Client: The target is 3-hydroxybutyryl-CoA dehydratase: MRPFTLPSHDQVLELPALLEGEVTPDFIDGNGHMNIRHYLDAGASGADHLCRGMGIDDTYRGQRRLGIFTAEHHIRYLAEMHEGRKFSVHTALVARSNRAAHLLSLIIDRDAEVLSCTVEILVVGVGMDTRRPADFPDDIARHMDELVNQSDGLSWPLPLSGAMGIRIRSDRS

The starting nanobody, numbered sequentially along its chain, is: QLQLVESGGGLVQAGGSMRLSCAASRNIKYYEAGWHRQAPGKQRELVAKIFSALTYYADSVKGRFTISRDNTKNTVYLQMNSLKVEDTAVYYCAARPFYSDNEYWGQGTQVTVSS

Folding the sequences together gives this model.
């Protein structure tokens, strides 16, 4: 059995930083490091930014009456961040099906030069009027496939938990 | 209803600096807030946004503009340095609760950069 290898700071920076931040005193918990809610906020913000960039924005919701909702998160806390640390958020699209997408946000401590946290996010396409699952339109699916291809082109494996992912097939009987 | 009022715009020479302020009528600590701009004849574009500890900047302004907020004053700022003629636009403050599509907008403030 081989040990898991996490990507280096410089490897992750091959993905563009979508968001940047700094750990302020308000974000410190009783253990002296960044509160876990702020890691979730960072990861979710990266995913939201990526989704809006592919076309899942206010027009998509308001005019096309389609949206996404979050079904699952899986978070790994790999290295603590202390007050004053500058960090960046890098989000990749791991995979998609007709109606679901698996995203990964990577939070990099830019001062310590380490991967601090990963946030896996599973989203499901929905009809805004029906509030039921709906397939991604072809244009959105093409944008997602481009992002998946970019992720597949990385020289390093995305550090996935193995605990979540896209269900490929359901039993119809 | 949330109200947003921009101030600080005006005329500035290229290479100069200017700070815009956006005063909110109530606490927006848990909102995503940002600045957009619209030059004559162009579409409105996102310039910068801030949520929690996170910021975003459009490539055209990175390193020159800084977004910040003061939650005790319910105010969001845009510090604009090394201004260029192409930064000339009406600048709009916007804010939304992060989980909502209900976005609120200010009236805009004119920024004019002269050569």
């Amino acid at each position: 059995m081989r040990p898991f290898t996490l990507p280096s700071h410089d490897q992750v920076l091959e993905l563009p930083a979508l968001l940047e931040g700094e750990v302020t005193p308000d974000f410190i918990d009783g253990n002296g490091h960044m509160n876990i809610r702020h890691y979730l906020d960072a990861g979710a913000s990266g995913a939201d930014h990526l989704c809006r960039g592919m076309g899942i924005d206010d027009t998509y919701r308001g005019q096309r009456r389609l949206g996404i909702f979050t079904a699952e998160h899986h978070i790994r806390y790999l290295a603590e961040m202390h007050e004053g640390r500058k960090f960046s958020v890098h989000t990749a699209l791991v995979a998609r099906s007709n109606r679901a997408a698996h995203l990964l946000s990577l939070i990099i401590d830019r001062d310590a030069e380490v991967l601090s946290c990963t946030v896996e996010i599973l989203v499901v396409g929905v009809g805004m009027d029906t509030r039921r699952p709906a397939d991604f339109p072809d244009d959105i699916a093409r944008h997602m496939d481009e992002l998946v291809n970019q992720s597949d082109g990385l020289s390093w494996p995305l550090p996935l938990s193995g605990a979540m992912g896209i269900r490929i097939r359901s039993d119809r009987s | 209803q949330l109200q947003l009022v921009e101030s600080g715009g005006g005329l500035v020479q290229a290479g100069g600096s200017m700070r815009l302020s956006c005063a909110a009528s109530r606490n927006i600590k848990y909102y995503e807030a940002g600045w957009h701009r619209q030059a004559p004849g162009k579409q409105r574009e996102l310039v910068a946004k801030i949520f929690s500890a996170l910021t975003y900047y459009a490539d055209s302004v990175k390193g020159r503009f800084t977004i910040s907020r003061d939650n005790t004053k319910n105010t969001v700022y845009l510090q604009m340095n090394s201004l260029k003629v192409e930064d000339t636009a009406v600048y709009y403050c916007a804010a939304r609760p992060f989980y909502s599509d209900n976005e609120y907008w200010g009236q805009g403030t004119q920024v004019t950069v002269s050569s």

Consultant: Every structure and binding outcome here is computed rather than measured.

Client: Would you keep or drop Y99->F, in the binder's CDR3?

Consultant: Drop it; predicted binding suffers. The replacement removes a hydroxyl and keeps the ring. Neither version has a reliable pose, so contacts cannot explain the loss.

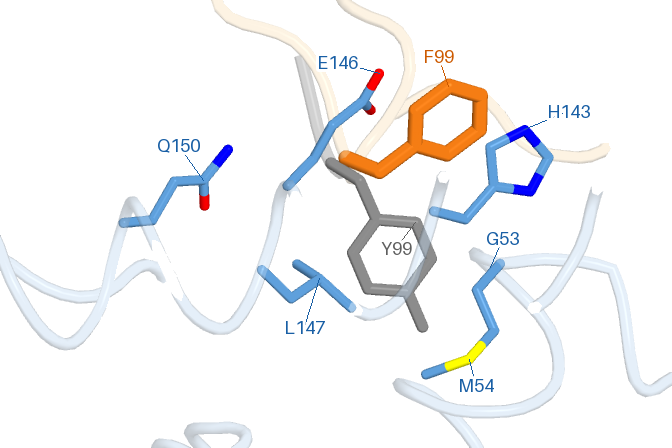
Y99->F with the parent overlaid on the new pose, showing the old side chain in gray, the new in orange, and target residues including M54, H143 and L147 in blue. Here and below, any dashes link polar atoms that lie close in one sampled model; the text goes by what most predictions agree on, which may be fewer bonds.

Client: Should R96->H, also in CDR3, bind worse than the parent?

Consultant: Yes, it is predicted to bind worse. A long cation becomes a shorter, mostly neutral ring, but again neither model places the binder with confidence.

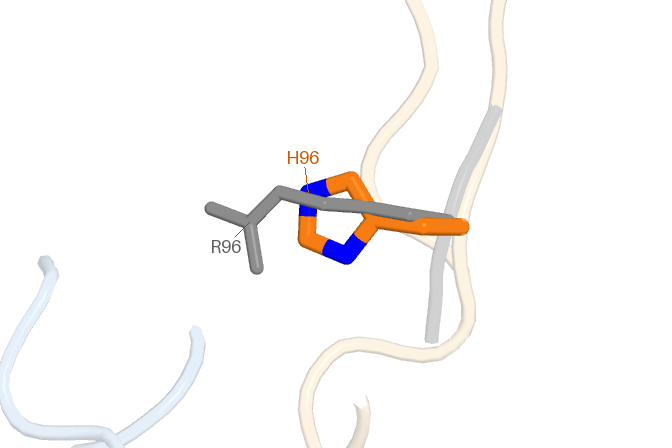
R96->H with the parent overlaid on the new pose and no target residue near enough to draw.

Client: Is Y56->M, in CDR2, a favourable change?

Consultant: No, the prediction is unfavourable. An aromatic ring gives way to a flexible chain, with no trustworthy contacts to interpret on either side. The starting sequence remains the parent.

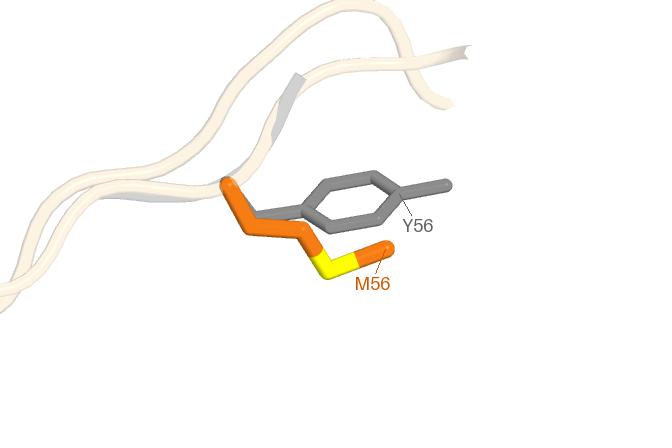
Y56->M with the parent overlaid on the new pose and no target residue within drawing range.

Client: Would you keep or drop S52->K, in CDR2?

Consultant: Keep it; predicted binding improves, and it becomes the parent. The binder now has a well-defined pose, with its K52 lying against target F27 and forming a salt bridge with target D41. Lysine plausibly suits this spot because it offers both a greasy stem for the ring and a positive tip for the acid, neither of which serine has.

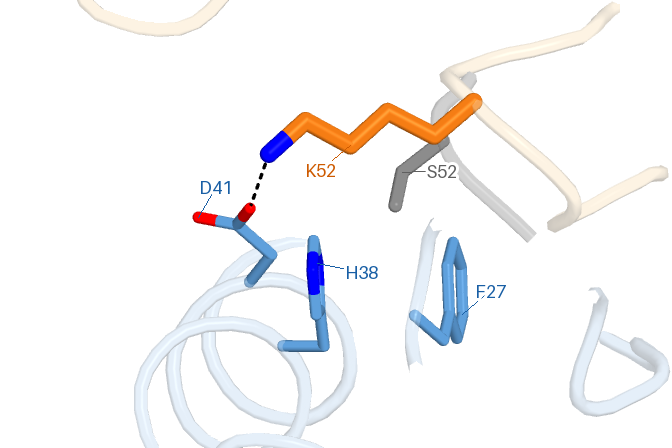
S52->K with target F27, H38 and D41.

Client: Should R96->Y bind worse than this parent?

Consultant: Yes, far worse in the prediction. Binder R96 forms a salt bridge with target D48 and rests against target R52, despite their shared positive charge. With tyrosine the pose becomes uncertain. The bulky ring may fit poorly beside this helix while offering nothing in exchange for the bridge.

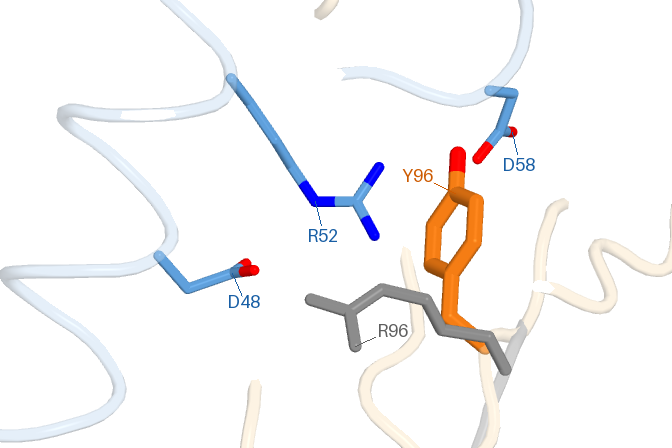
R96->Y overlaid on the parent's pose, with target D48, R52 and D58.

Client: Is A53->T, in CDR2, favourable?

Consultant: Yes, it is computed to be favourable and is carried forward. Alanine only touches target F27. Threonine keeps that contact and adds a hydrogen bond to the backbone of target E22, on a strand. That extra bond, available to a small hydroxyl side chain, probably explains the gain.

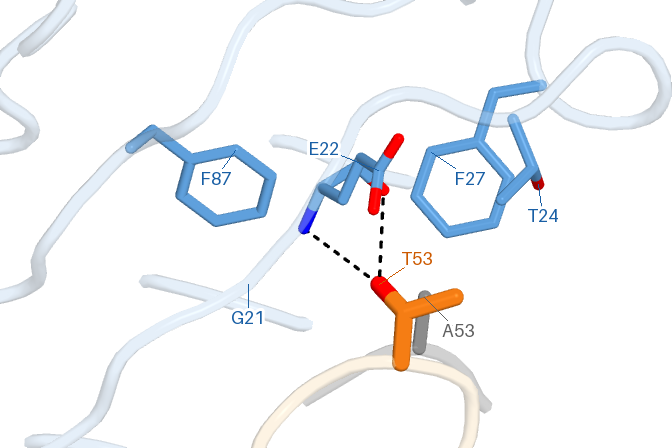
A53->T with target E22, T24, F27 and F87.

Client: Would you keep or drop L54->K/R96->E/E103->R, spanning CDR2 and CDR3?

Consultant: Drop it; predicted binding suffers greatly. In the parent, L54 nestles against target A42 and F87, R96 pairs with target D48, and E103 sits near the similarly charged target D58. The new design has no dependable pose. Putting a charge on a hydrophobic patch and an acid beside D48 could outweigh any relief near D58, but these effects cannot be separated.

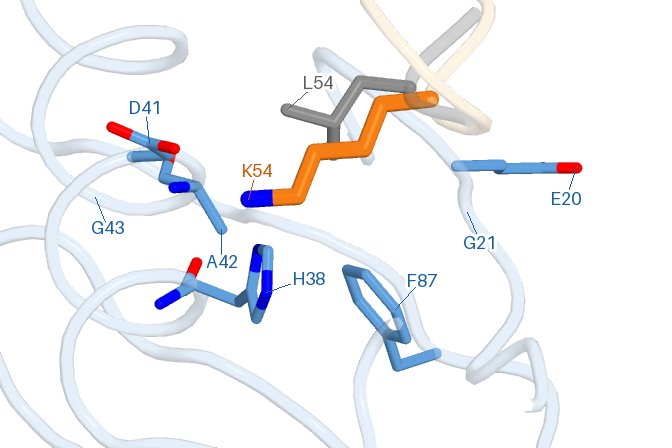
L54->K overlaid on the parent's pose, with target residues including D41, A42 and F87.

Client: Should Y56->K/R96->S bind worse than the parent?

Consultant: Yes, it is expected to bind much worse. It gives up the ring that binder Y56 lays against target H49, along with the arginine that reaches target D48 and R52. Serine may be too short to engage that helix, though without a credible new pose neither replacement can be singled out.

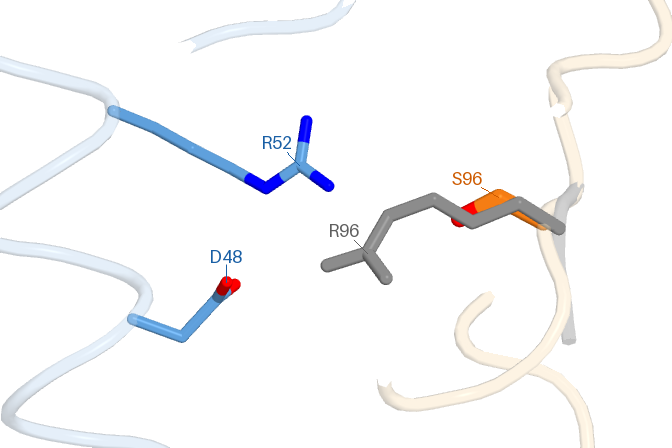
R96->S overlaid on the parent's pose, with target D48 and R52.

Client: Is Y30->D/D101->T a favourable change?

Consultant: Yes, the prediction favours it, and both replacements enter the parent. Binder position 30, in CDR1, makes no consistent target contact before or after. In CDR3, T101 still leans on target R61 but lacks the salt bridge that D101 makes with it. The contacts do not explain this gain.

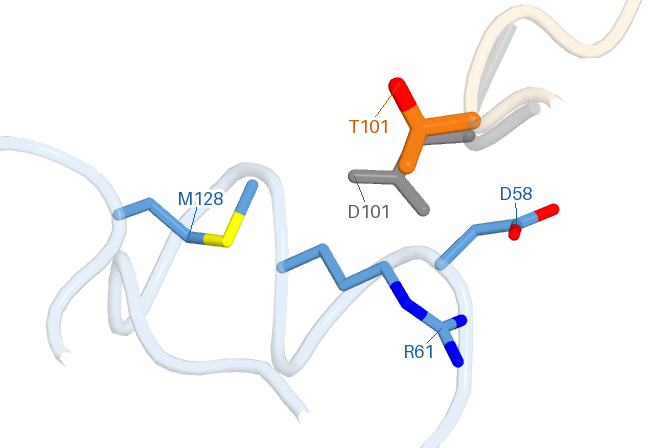
D101->T with target D58, R61 and M128.

Client: Keep or drop L54->V/Y56->Q/R96->Y?

Consultant: Drop it; modelled binding falls sharply, and the pose is unresolved. Valine shortens the side chain facing target A42 and F87, glutamine removes the ring against target H49, and tyrosine forfeits the bridge to target D48. R96->Y is already very costly alone in an earlier parent, so this design says little about the other two.

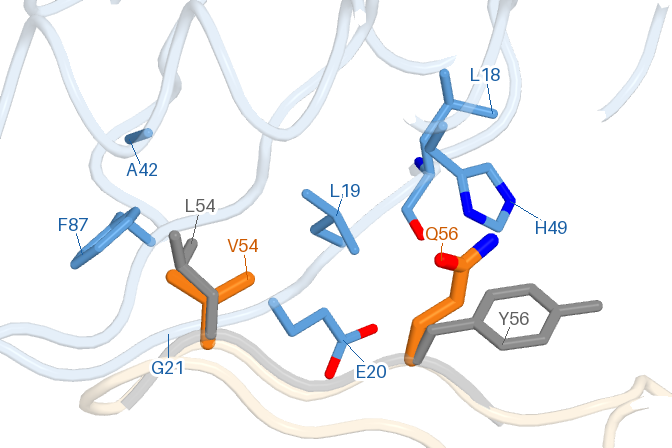
L54->V/Y56->Q overlaid on the parent's pose, with target residues including A42, H49 and F87.

Client: Should E32->D/K52->N/T53->G bind worse than the parent?

Consultant: Yes, it is predicted to be far worse. Binder position 32, in CDR1, remains an acid near target D48. Binder N52 touches target F27 and hydrogen bonds to H38 and D41, but the salt bridge is gone. Binder T53 bonds to the target's E22 backbone and sits against T24 and F27, whereas glycine merely grazes that surface. The hydrogen bond from binder K49 to target H49 also disappears. The new polar contacts apparently fail to repay these combined losses.

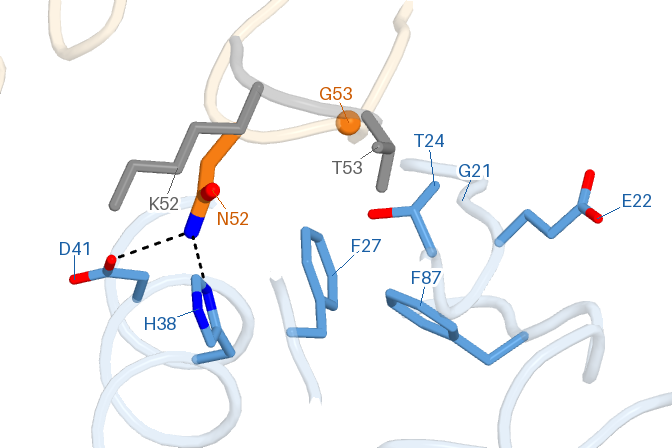
K52->N/T53->G with target residues including E22, F27, H38 and D41.

Client: Is K52->N/T53->K/Y99->M favourable?

Consultant: No, it is computed to be strongly unfavourable. The parent engages target D41 through both the K52 salt bridge and a hydrogen bond from Y99. This design replaces both partners and puts a long lysine where threonine fits against the target strand. Any of these could contribute, and the new placement is too uncertain to read.

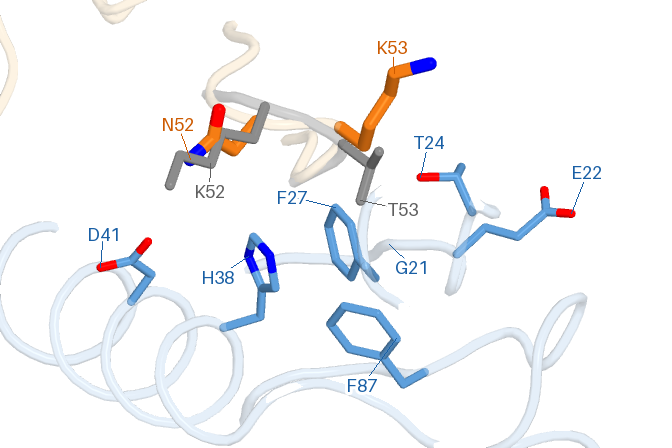
K52->N/T53->K with target residues including E22, T24, F27 and D41.

Client: Would you keep or drop K52->D/T53->G/R96->Y?

Consultant: Drop it; expected binding suffers heavily, and no convincing pose emerges. In the parent's arrangement, binder D52 would face target D41, probably turning attraction into repulsion, and glycine would lose threonine's hold on the strand. With R96->Y also present, the blame cannot be divided.

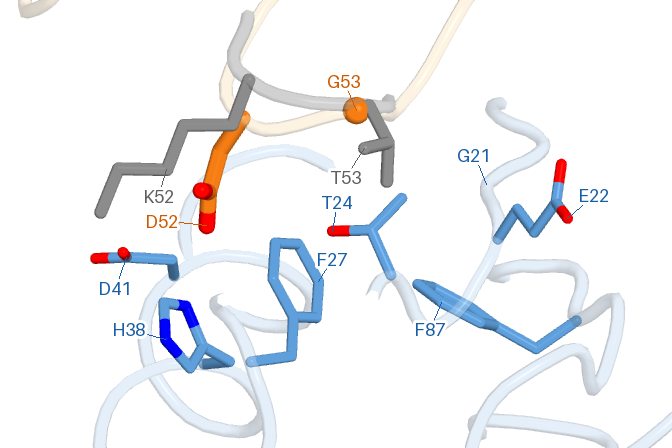
K52->D/T53->G overlaid on the parent's pose, with target residues including E22, F27 and D41.

Client: Should R96->H/Y99->F/E103->S, all in CDR3, bind worse than the parent?

Consultant: No, it is predicted to bind better and becomes the parent. Binder H96 gives up the bridge to target D48 but hydrogen bonds to target R52, staying against it without arginine's like charge. Binder F99 trades the hydrogen bond to target D41 for nonpolar contact with A44. Binder S103 replaces an acid pressed against target D58 and hydrogen bonds to it, including through its own backbone.

Nearby, the binder's T101 backbone gains a bond to target R52, and framework W105 gains one to target D58. Binder F98 and T101 lose their packing against target D48 and R61, respectively. Easing two charge repulsions may explain the improvement, but no single replacement earns the credit. R96->H and Y99->F each fare worse alone in the starting sequence, so context seems to matter.

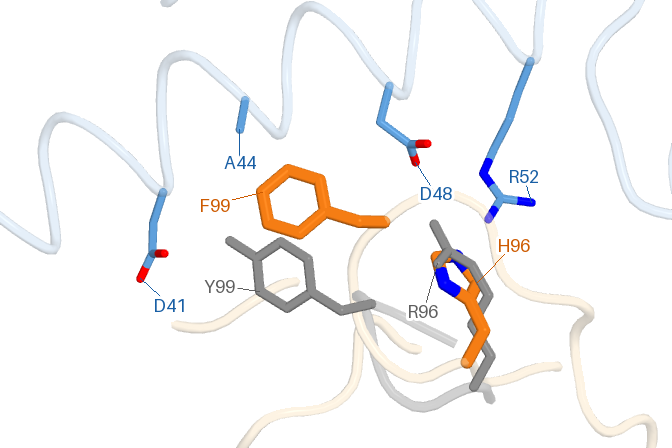
R96->H/Y99->F with target D41, A44, D48 and R52.

Client: Is P97->E, in CDR3, favourable?

Consultant: No, the prediction is unfavourable, so the parent stays. Binder P97 has no persistent target contact, and glutamate only brushes target R52. Binder E32 and H96 gain hydrogen bonds to target S45 and D48, respectively, and binder F98 returns to D48, but the binder's T101 backbone loses its bond to target R52. Proline may help shape the loop, though the contacts alone do not settle this.

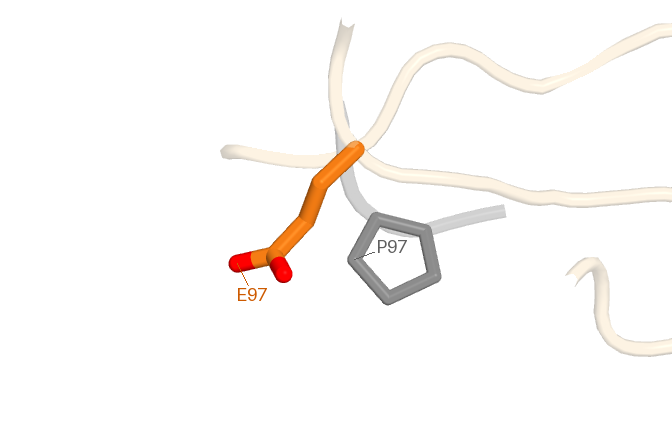
P97->E, with no target residue close enough to draw.

Client: Which design is best overall?

Consultant: The one carrying Y30->D/S52->K/A53->T/R96->H/Y99->F/D101->T/E103->S. It has a confidently modelled interface and is predicted to bind far better than the start: QLQLVESGGGLVQAGGSMRLSCAASRNIKDYEAGWHRQAPGKQRELVAKIFKTLTYYADSVKGRFTISRDNTKNTVYLQMNSLKVEDTAVYYCAAHPFFSTNSYWGQGTQVTVSS

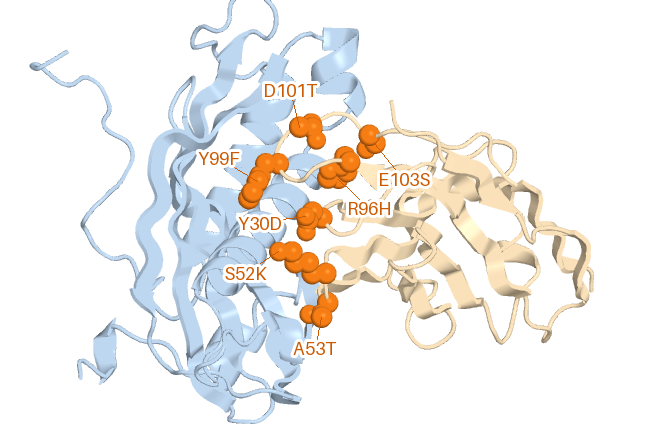
The whole final complex, with the target pale blue, the binder pale orange and side chains that differ from the start as orange spheres.

Client: What does this target want from a binder?

Consultant: The predictions favour an interface carried by CDR2 and CDR3. In CDR2, the best-supported choices are lysine at 52 for target D41 and threonine at 53 for the target's E22 backbone and F27. The best design also keeps hydrophobic L54 against target A42 and F87, F51 against target D41, K49 and aromatic Y56 against target H49, and a backbone pairing between T55 and target E20.

In CDR3, they favour largely neutral hydrogen-bonding partners for the target's charged R52, D58 and R61: binder H96, T101, N102 and S103, helped by framework W105, with nonpolar F99 against target A44. Those replacements are supported only in combination.

They disfavour tyrosine at binder position 96 and glutamate in place of P97. Less certainly, since the evidence comes from combined replacements, they argue against charging position 54, stripping 53 to glycine, or facing target D41 and D48 with new acids.